Substitutions in a minibinder directed at an Rrf2 family transcriptional regulator

Target, an Rrf2 family regulator from Actinomycetota, or possibly one domain of it: MWITRKTDYATRAVLALAIHGAESLSVHELVDRIQVPSSYLEQIMSQLRSAGIVRSERGPKGGYRLNHPPEEITLERVVRLFQGPLAPIECATRNMPASCPMEVGCTLRSTWEEVRDATIAILERTDFATLAARAGGSWTAATKTGTRRRRTTAAPAAKG

Starting binder, 67 residues: MRRNLTEAEAQRYNDEQMDEHPEESERAMEAILARLKRENPGFSLSDPADMAEYQQEIADYMLDNRQ

A model of the two together, with the target as the first chain:
């Protein structure tokens, strides 16, 4: 898998908070929405808080909320925190390009750099407000006992 | 295999184990966090040293139990 499980879970958590809005979600409420193992989610939320992406709140309605407006949080910011380098190959690594014995005259490296740059550009221009708006107000994990509920801004799957 | 893993190596190994063995990894993470908090009531994943200790403990456990 190109994107690691940790990166996938972290982006799920930030998106769930963006969809929920200005109020906090507890770890348990997040687990219910995105189906991430609770103890792993605690690690992920701690790391997101340390990076300043989320904040924790105390009290009976405590939990986590975004620390910035969702339009200010890029997908690239979250992905880079957990995924590490985004280059498809070491010699295209932006900060510390690996030494390559074929470097002189290599015409492949520039194409791999273009792939890296295109990936970064997509992630940088994608913010969590845009992702939340595309979701249409609800996004939750499917359950073993039933179909995932859908919010209706399109043809309804079920009427309540 | 007990190793002298750096913090980054332990995190990478543990994340790989979560990808490959999610139920075992989750069980280990839960049990180890509970033990560390019991042994040190001030233990917090917000503290970088505590996070590093937690990651090392998880890695050691997973290495021992994958034999």
């Amino acid at each position: 898998m190109w994107i690691t499980r940790k990166t996938d879970y972290a982006t799920r958590a930030v998106l769930a908070l963006a969809i929920h809005g200005a109020e906090s979600l507890s770890v348990h409420e997040l687990v219910d929405r995105i189906q991430v193992p609770s103890s792993y989610l605690e690690q992920i939320m701690s790391q997101l808080r340390s990076a300043g992406i989320v904040r924790s709140e105390r009290g009976p309605k405590g939990g986590y909320r975004l620390n910035h407006p969702p339009e200010e949080i890029t997908l690239e910011r979250v992905v880079r925190l957990f995924q590490g380098p985004l280059a498809p190959i070491e010699c295209a690594t932006r900060n510390m390009p690996a030494s390559c014995p074929m470097e002189v005259g290599c015409t492949l490296r520039s194409t791999w750099e273009e792939v890296r740059d295109a990936t970064i550009a997509i992630l940088e221009r994608t913010d969590f407000a845009t992702l939340a708006a595309r979701a249409g107000g609800s996004w939750t994990a499917a359950t073993k006992t039933g179909t995932r509920r859908r919010r209706t801004t399109a043809a309804p799957a079920a009427k309540g | 295999m007990r190793r002298n893993l750096t913090e980054a190596e332990a995190q990478r190994y543990n994340d790989e184990q979560m990808d490959e063995h999610p139920e075992e990894s989750e069980r280990a993470m839960e049990a180890i966090l509970a033990r560390l908090k019991r042994e040190n009531p001030g233990f917090s994943l917000s503290d970088p040293a505590d996070m590093a200790e937690y990651q090392q403990e998880i890695a050691d456990y997973m290495l021992d139990n994958r034999q």

The site comprised target Arg5, Lys6, Ser39, Tyr40, Glu42, Gln43, Ser46, Gln47 and Arg49 in helices, with Thr4 and Pro37 in loops. Binder helix 1 faced target Arg5, Lys6 and Tyr40, helix 2 lay against Pro37 and Tyr40, the following loop met Gln43, Ser46 and Arg49, and helix 3 also reached Gln43. All structures and outcomes were computed, and none was measured in an assay. At each step, a script made substitutions in the running best, the binder most favored up to that point.

Step 1. Binder Gln11 was changed to Lys, Met51 to Arg and Tyr54 to Asn. Tyr54 had rested against target Gln43, while Gln11 had only grazed target Gln47, and Met51 target Gln43, Ser46 and Gln47. Under these substitutions, predicted affinity for the target went down. The variant could not be placed reliably. Added positive charge near a site already bearing Lys and Arg, or loss of the aromatic ring, may have been responsible.

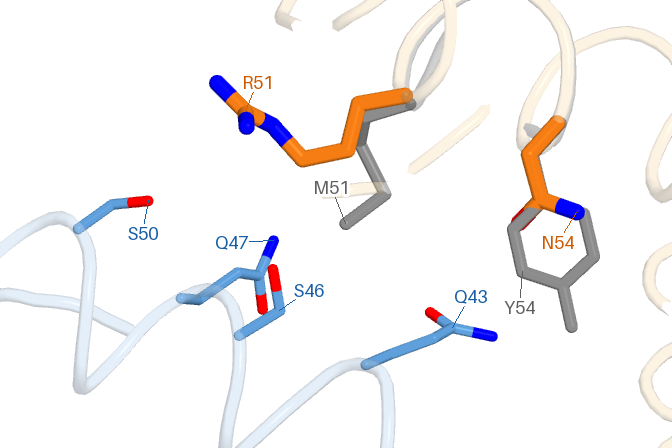
Met51 to Arg and Tyr54 to Asn, overlaid on the earlier pose near target Gln43, Ser46 and Gln47, with old side chains gray, new ones orange and target residues blue. In every panel, a dashed line is a polar contact in that particular model; the description keeps to bonds found in a majority of the models.

Step 2. Ser46 of the binder loop, which had hydrogen-bonded to target Arg49, was changed to Asp. Here the substitution raised predicted binding and was carried forward. Asp46 lay against target Arg49, formed a salt bridge with it and hydrogen-bonded to the target's own Ser46. Binder Glu30 also gained a backbone hydrogen bond to target Ser39, and binder Leu45 reached target Glu42. Pairing the arginine with a carboxylate instead of a neutral hydroxyl probably explained the gain.

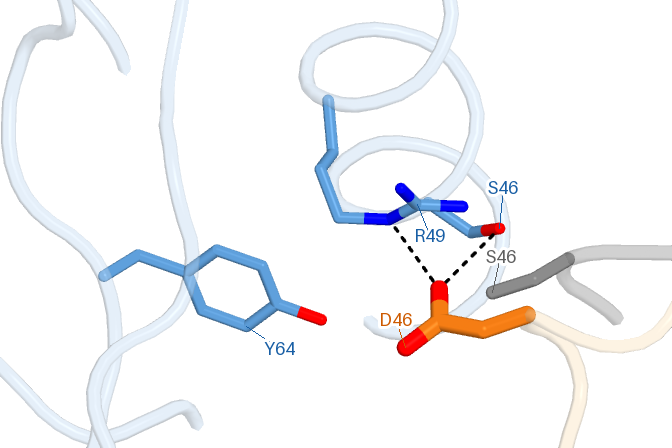
Binder Ser46 to Asp, with target Ser46, Arg49 and Tyr64.

Step 3. Binder Leu45 was changed to Thr, Asp46 to Trp and Ile58 to Gln. Leu45 had covered target Glu42 and Gln43, Asp46 had paired with target Arg49, and Ile58 had brushed target Gln43. Against the target, this form was predicted to perform far worse than the running best. No dependable binding geometry emerged. Losing the loop's salt bridge along with hydrophobic bulk was a plausible cause.

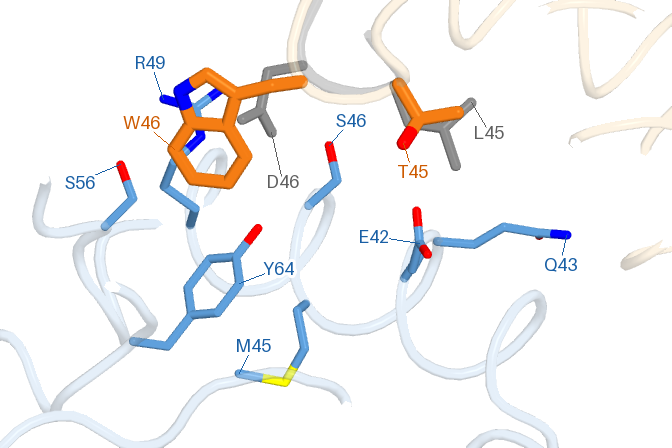
Asp46 to Trp and Leu45 to Thr, overlaid on the earlier pose near target Glu42, Gln43, Ser46 and Arg49.

Step 4. Binder Asp15 was changed to Glu, Asp19 to Gln and Pro22 to Tyr. Asp15 had made a salt bridge with target Lys6 and a hydrogen bond to target Tyr40. Asp19 had bonded to the backbone of target Arg5, the residue on which Pro22 rested. Under these substitutions, computed affinity fell sharply, and the arrangement of the complex became uncertain. All three replacements were larger, so this patch may have had little room for extra bulk.

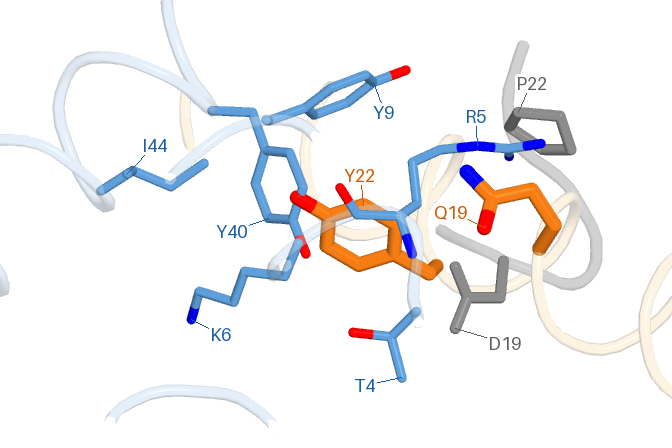
Pro22 to Tyr and Asp19 to Gln, overlaid on the earlier pose near target Thr4, Arg5, Lys6 and Tyr40.

Step 5. Binder Met18 was changed to Ser and Met51 to Asn. Met18 had nestled against target Arg5 and Tyr40, with a backbone hydrogen bond to the former, and Met51 had leaned on target Gln43. Here the pair greatly lowered predicted binding, leaving no trustworthy model of the complex. Short polar side chains probably could not replace the flexible nonpolar surface that methionine offers an aromatic ring or the stem of an arginine.

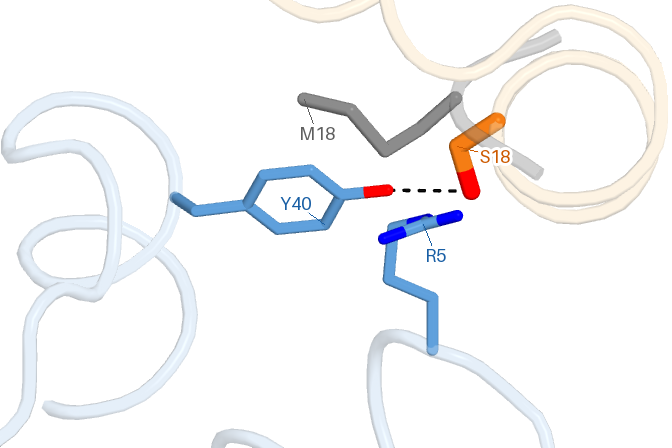
Met18 to Ser, with target Arg5 and Tyr40.

Step 6. The same binder methionines, which lay against target Arg5, Tyr40 and Gln43, were changed differently: Met18 to Asp and Met51 to His. Against the target, this form performed far worse than the running best in the prediction, and its placement was unresolved. An acid near target Arg5 evidently did not compensate for lost nonpolar contact, although neither step showed which methionine mattered more.

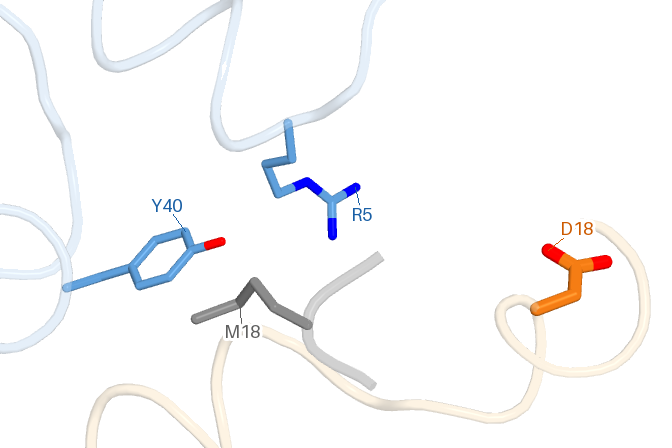
Met18 to Asp, overlaid on the earlier pose near target Arg5 and Tyr40.

Step 7. Binder Leu45 was changed to Ala. Its side chain had covered target Glu42 and Gln43, and its backbone had bonded to target Ser46. Under this substitution, modelled affinity went down. Ala45 kept the backbone bond but lost the packing. Elsewhere, binder Asp19 gained a salt bridge with target Arg5, binder Tyr54 bonded to the backbone of target Ser39, and binder Asp46 moved its hydrogen bond from target Ser46 to Ser56. These polar contacts apparently could not make up for a large aliphatic side chain.

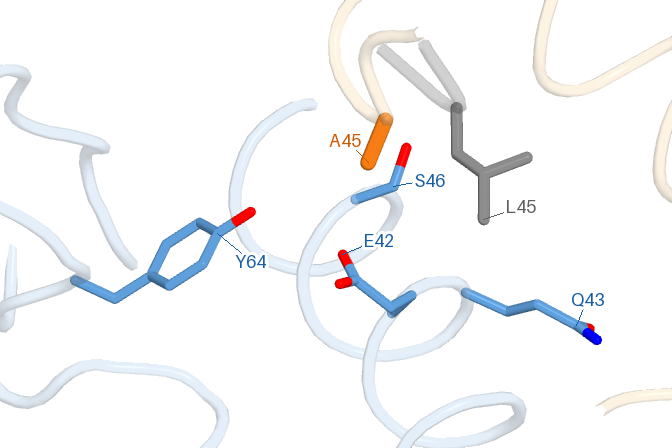
Leu45 to Ala, with target Glu42, Gln43 and Ser46.

Step 8. Binder Glu30 was changed to Asp and Glu57 to Leu. Glu30 had made a backbone hydrogen bond to target Ser39, whereas Glu57 had lacked a lasting target partner. Here the substitutions raised predicted binding, and both were kept. Asp30 hydrogen-bonded to target Ser39, and Leu57 made no persistent contact. The shorter acid may have fitted the serine better, or leucine may have stabilized helix 3.

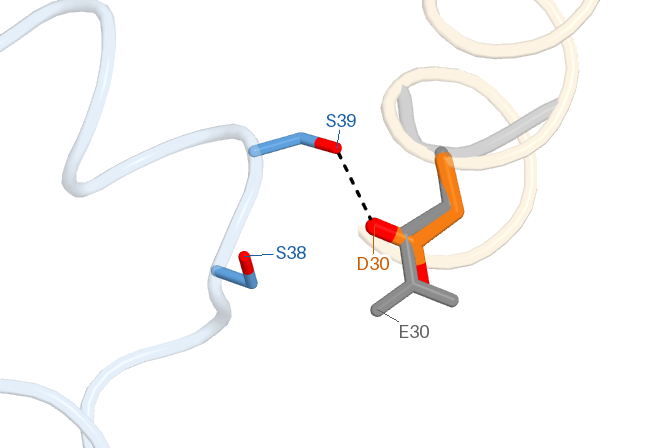
Glu30 to Asp, with target Ser38 and Ser39.

Step 9. Binder Asp30 was changed to Glu, Asp46 to Leu and Gln55 to Asp. On the target, Asp30 had bonded to Ser39, Asp46 to Ser46 and Arg49, and Gln55 to Gln43. This form was predicted to perform far worse than the running best and could not be positioned with confidence. As in step 3, removal of the acid facing target Arg49 was a likely contributor, but it was not isolated.

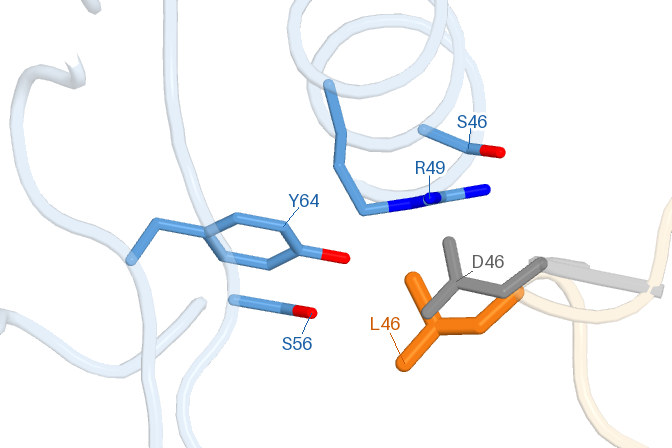
Asp46 to Leu, overlaid on the earlier pose near target Ser46 and Arg49.

Step 10. Binder Gln11 was changed to Glu and Lys37 to Arg. Gln11 had by now formed a hydrogen bond to target Gln47, and Lys37 a salt bridge with target Glu42. Under these substitutions, predicted affinity went up, and both entered the running best. Both interactions persisted, and Glu11 added a salt bridge with target Lys6, although binder Tyr54 lost its packing against target Gln43. The new charge pair was the most visible explanation, but Arg37 may also have contributed.

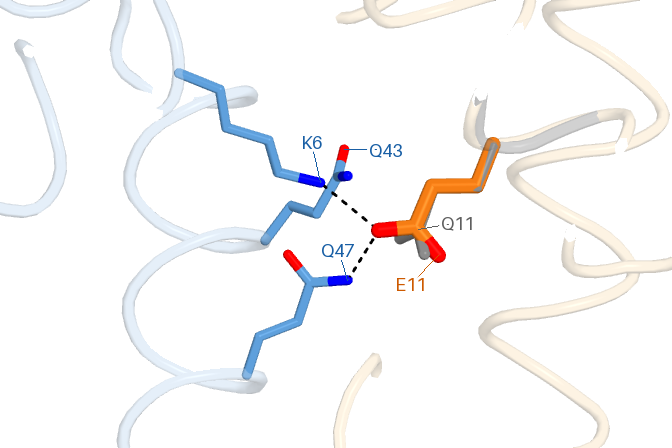
Gln11 to Glu, with the old binder overlaid on the new pose near target Lys6, Gln43 and Gln47.

Step 11. Binder Arg37 was returned to Lys and Asp46 to Ser. They had formed salt bridges with target Glu42 and Arg49, respectively. Here the reversions lowered computed binding. Lys37 maintained its bridge, whereas binder Ser46 retained only a hydrogen bond to target Arg49. Together with step 2, this suggested that the charge at binder position 46 was the more important loss.

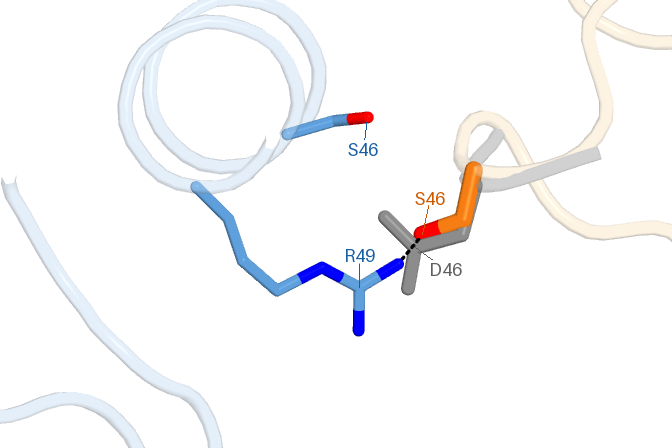
Binder Asp46 to Ser, with target Ser46 and Arg49.

Step 12. Binder Glu7 was changed to Ala, Leu45 to Ile and Met62 to Leu. Only Leu45 had consistently touched the target, at Glu42, Gln43 and Ser46. Against the target, this form was predicted to perform better than the running best, which it replaced. Ile45 kept the same contacts, but the binder shifted: its Tyr54 regained target Gln43, and its Met18 stopped packing against target Arg5. The branching of isoleucine or indirect effects of the other substitutions may have improved the fit, but the contacts did not settle this.

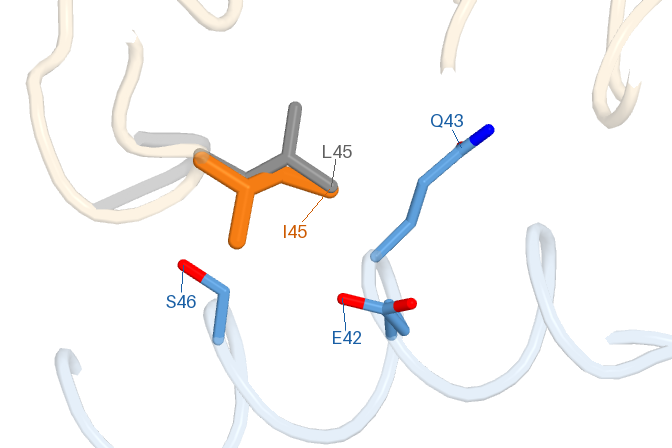
Leu45 to Ile, with target Glu42, Gln43 and Ser46.

Step 13. Binder Gly42 was changed to Asp, Ile45 to Leu and Gln55 to Leu. Gly42 had lacked a regular target partner, Ile45 had covered target Glu42 and Gln43, and Gln55 had hydrogen-bonded to the latter. Under these substitutions, predicted affinity held roughly steady, and the running best was retained. Leu45 reproduced the isoleucine's contacts and Asp42 found no partner, while Leu55 only skimmed target Gln43 and binder Tyr54 lost its packing there. Unless opposing effects cancelled, either aliphatic residue served at position 45, and the Gln55 bond was dispensable.

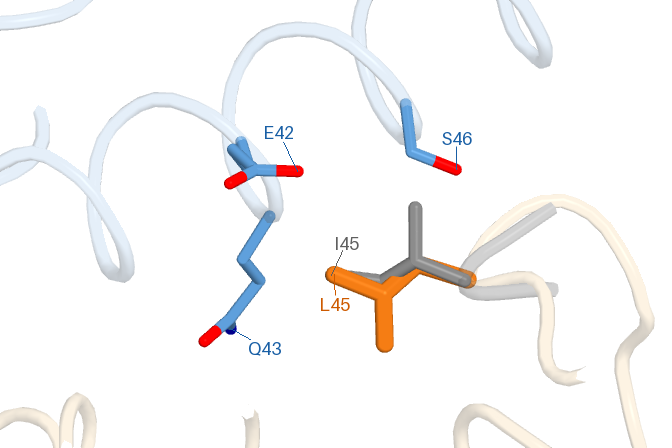
Ile45 to Leu, with target Glu42, Gln43 and Ser46.

Step 14. Binder Met1 and Asn4, neither in sustained contact with the target, were each changed to Gly. Here the substitutions kept modelled binding about level and were not adopted. The glycines likewise engaged nothing on the target, consistent with an amino terminus outside the interface.

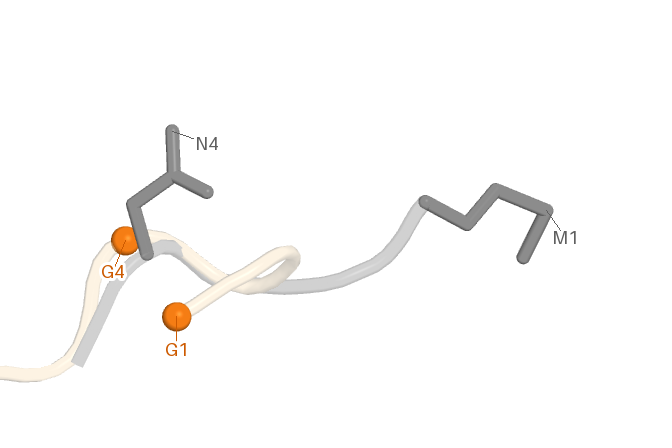
Met1 to Gly and Asn4 to Gly, with the old binder overlaid on the new pose and no target residue near enough to draw.

Step 15. Binder Asn4, which lay away from the target, was changed to Gly alone. This form was predicted to perform on a par with the running best and was not kept. Gly4 again made no stable contact, and the result argued against two opposing effects in step 14.

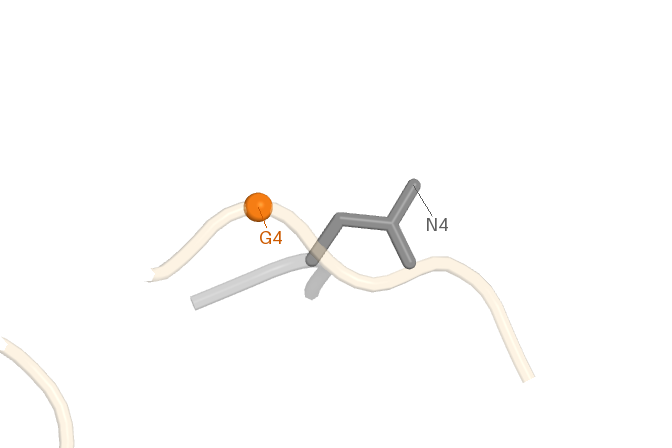
Asn4 to Gly, with no target residue near enough to draw.

Step 16. Binder Glu26 was changed to Ala, Asp46 to Glu and Tyr54 to Ala. On the target, Glu26 had rested on Pro37, Asp46 had engaged Ser46 and Arg49, and Tyr54 had lain against Gln43. Under these substitutions, expected affinity went down. Ala26 still met target Pro37, and Glu46 kept the salt bridge and hydrogen bond. However, Ala54 no longer reached the target, and binder Ile45 lost its hold on target Gln43 and Ser46. Removing the ring, or displacing the loop with a longer acid, may have loosened this region.

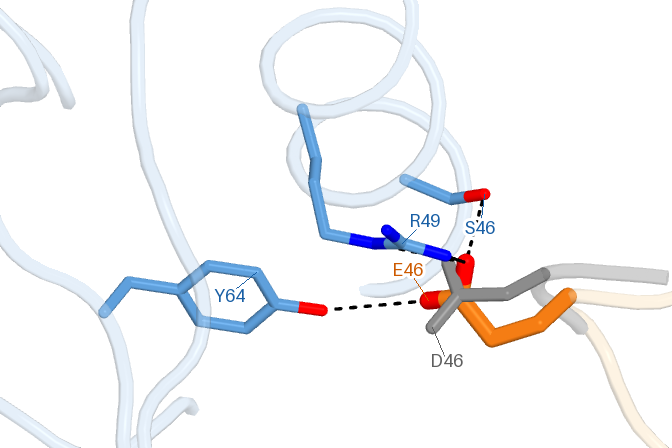
Asp46 to Glu, with target Ser46, Arg49 and Tyr64.

Step 17. Binder Glu11 was changed to Ala, Asp15 to Asn and Met29 to Glu. Both acids had formed salt bridges with target Lys6, and Met29 had lain against target Tyr40. Here the substitutions greatly lowered predicted binding. Ala11 lost target Lys6 and Gln47. Asn15 still touched target Lys6 and bonded to target Tyr40, but without a salt bridge, and Glu29 left the tyrosine to hydrogen-bond with target Gln43. Depriving the lysine of its acidic partners and the ring of nonpolar cover probably both counted.

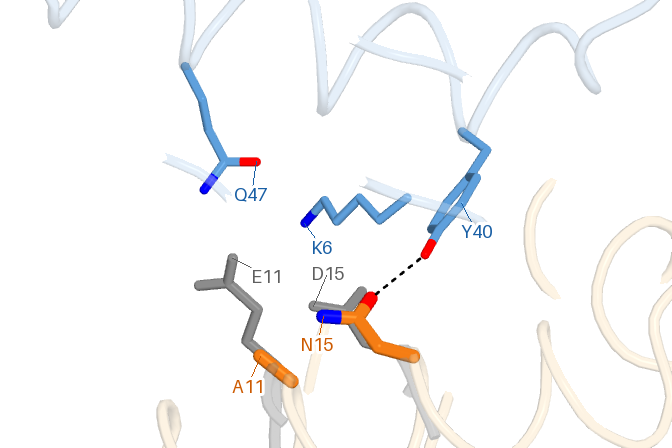
Asp15 to Asn and Glu11 to Ala, with target Lys6, Tyr40 and Gln47.

The best design overall came from step 12: MRRNLTAAEAERYNDEQMDEHPEESERAMDAILARLRRENPGFSIDDPADMAEYQQLIADYLLDNRQ

It carried Glu7 to Ala, Gln11 to Glu, Glu30 to Asp, Lys37 to Arg, Leu45 to Ile, Ser46 to Asp, Glu57 to Leu and Met62 to Leu. Its predicted binding was far better than that of the starting binder, and its interface was modelled with confidence.

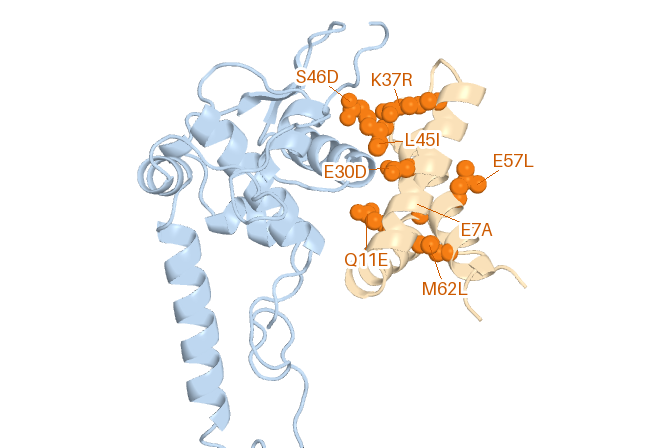
The final complex, with the target pale blue, the binder pale orange and side chains differing from the start as orange spheres.

Taken together, the predictions favored acidic binder residues opposite the target's basic ones. The clearest case was binder Asp46 against target Arg49, supported by a single substitution. Binder Glu11 and Asp15 around target Lys6 were supported by combined substitutions. The favored design also placed Asp19 at the backbone of target Arg5, Asp30 at target Ser39 and a basic residue, Arg37, opposite target Glu42.

Among these polar contacts, the predictions favored substantial nonpolar side chains: Ile or Leu at binder position 45 over target Glu42 and Gln43 and, on less direct evidence, binder Met18 and Met29 against target Tyr40, with binder Met51 and Tyr54 against target Gln43. They disfavored variants that made these packing residues small or polar, removed the acids facing target Lys6 and Arg49, or enlarged binder positions 15, 19 and 22 together. Glycine at binder positions 1 and 4 made little predicted difference.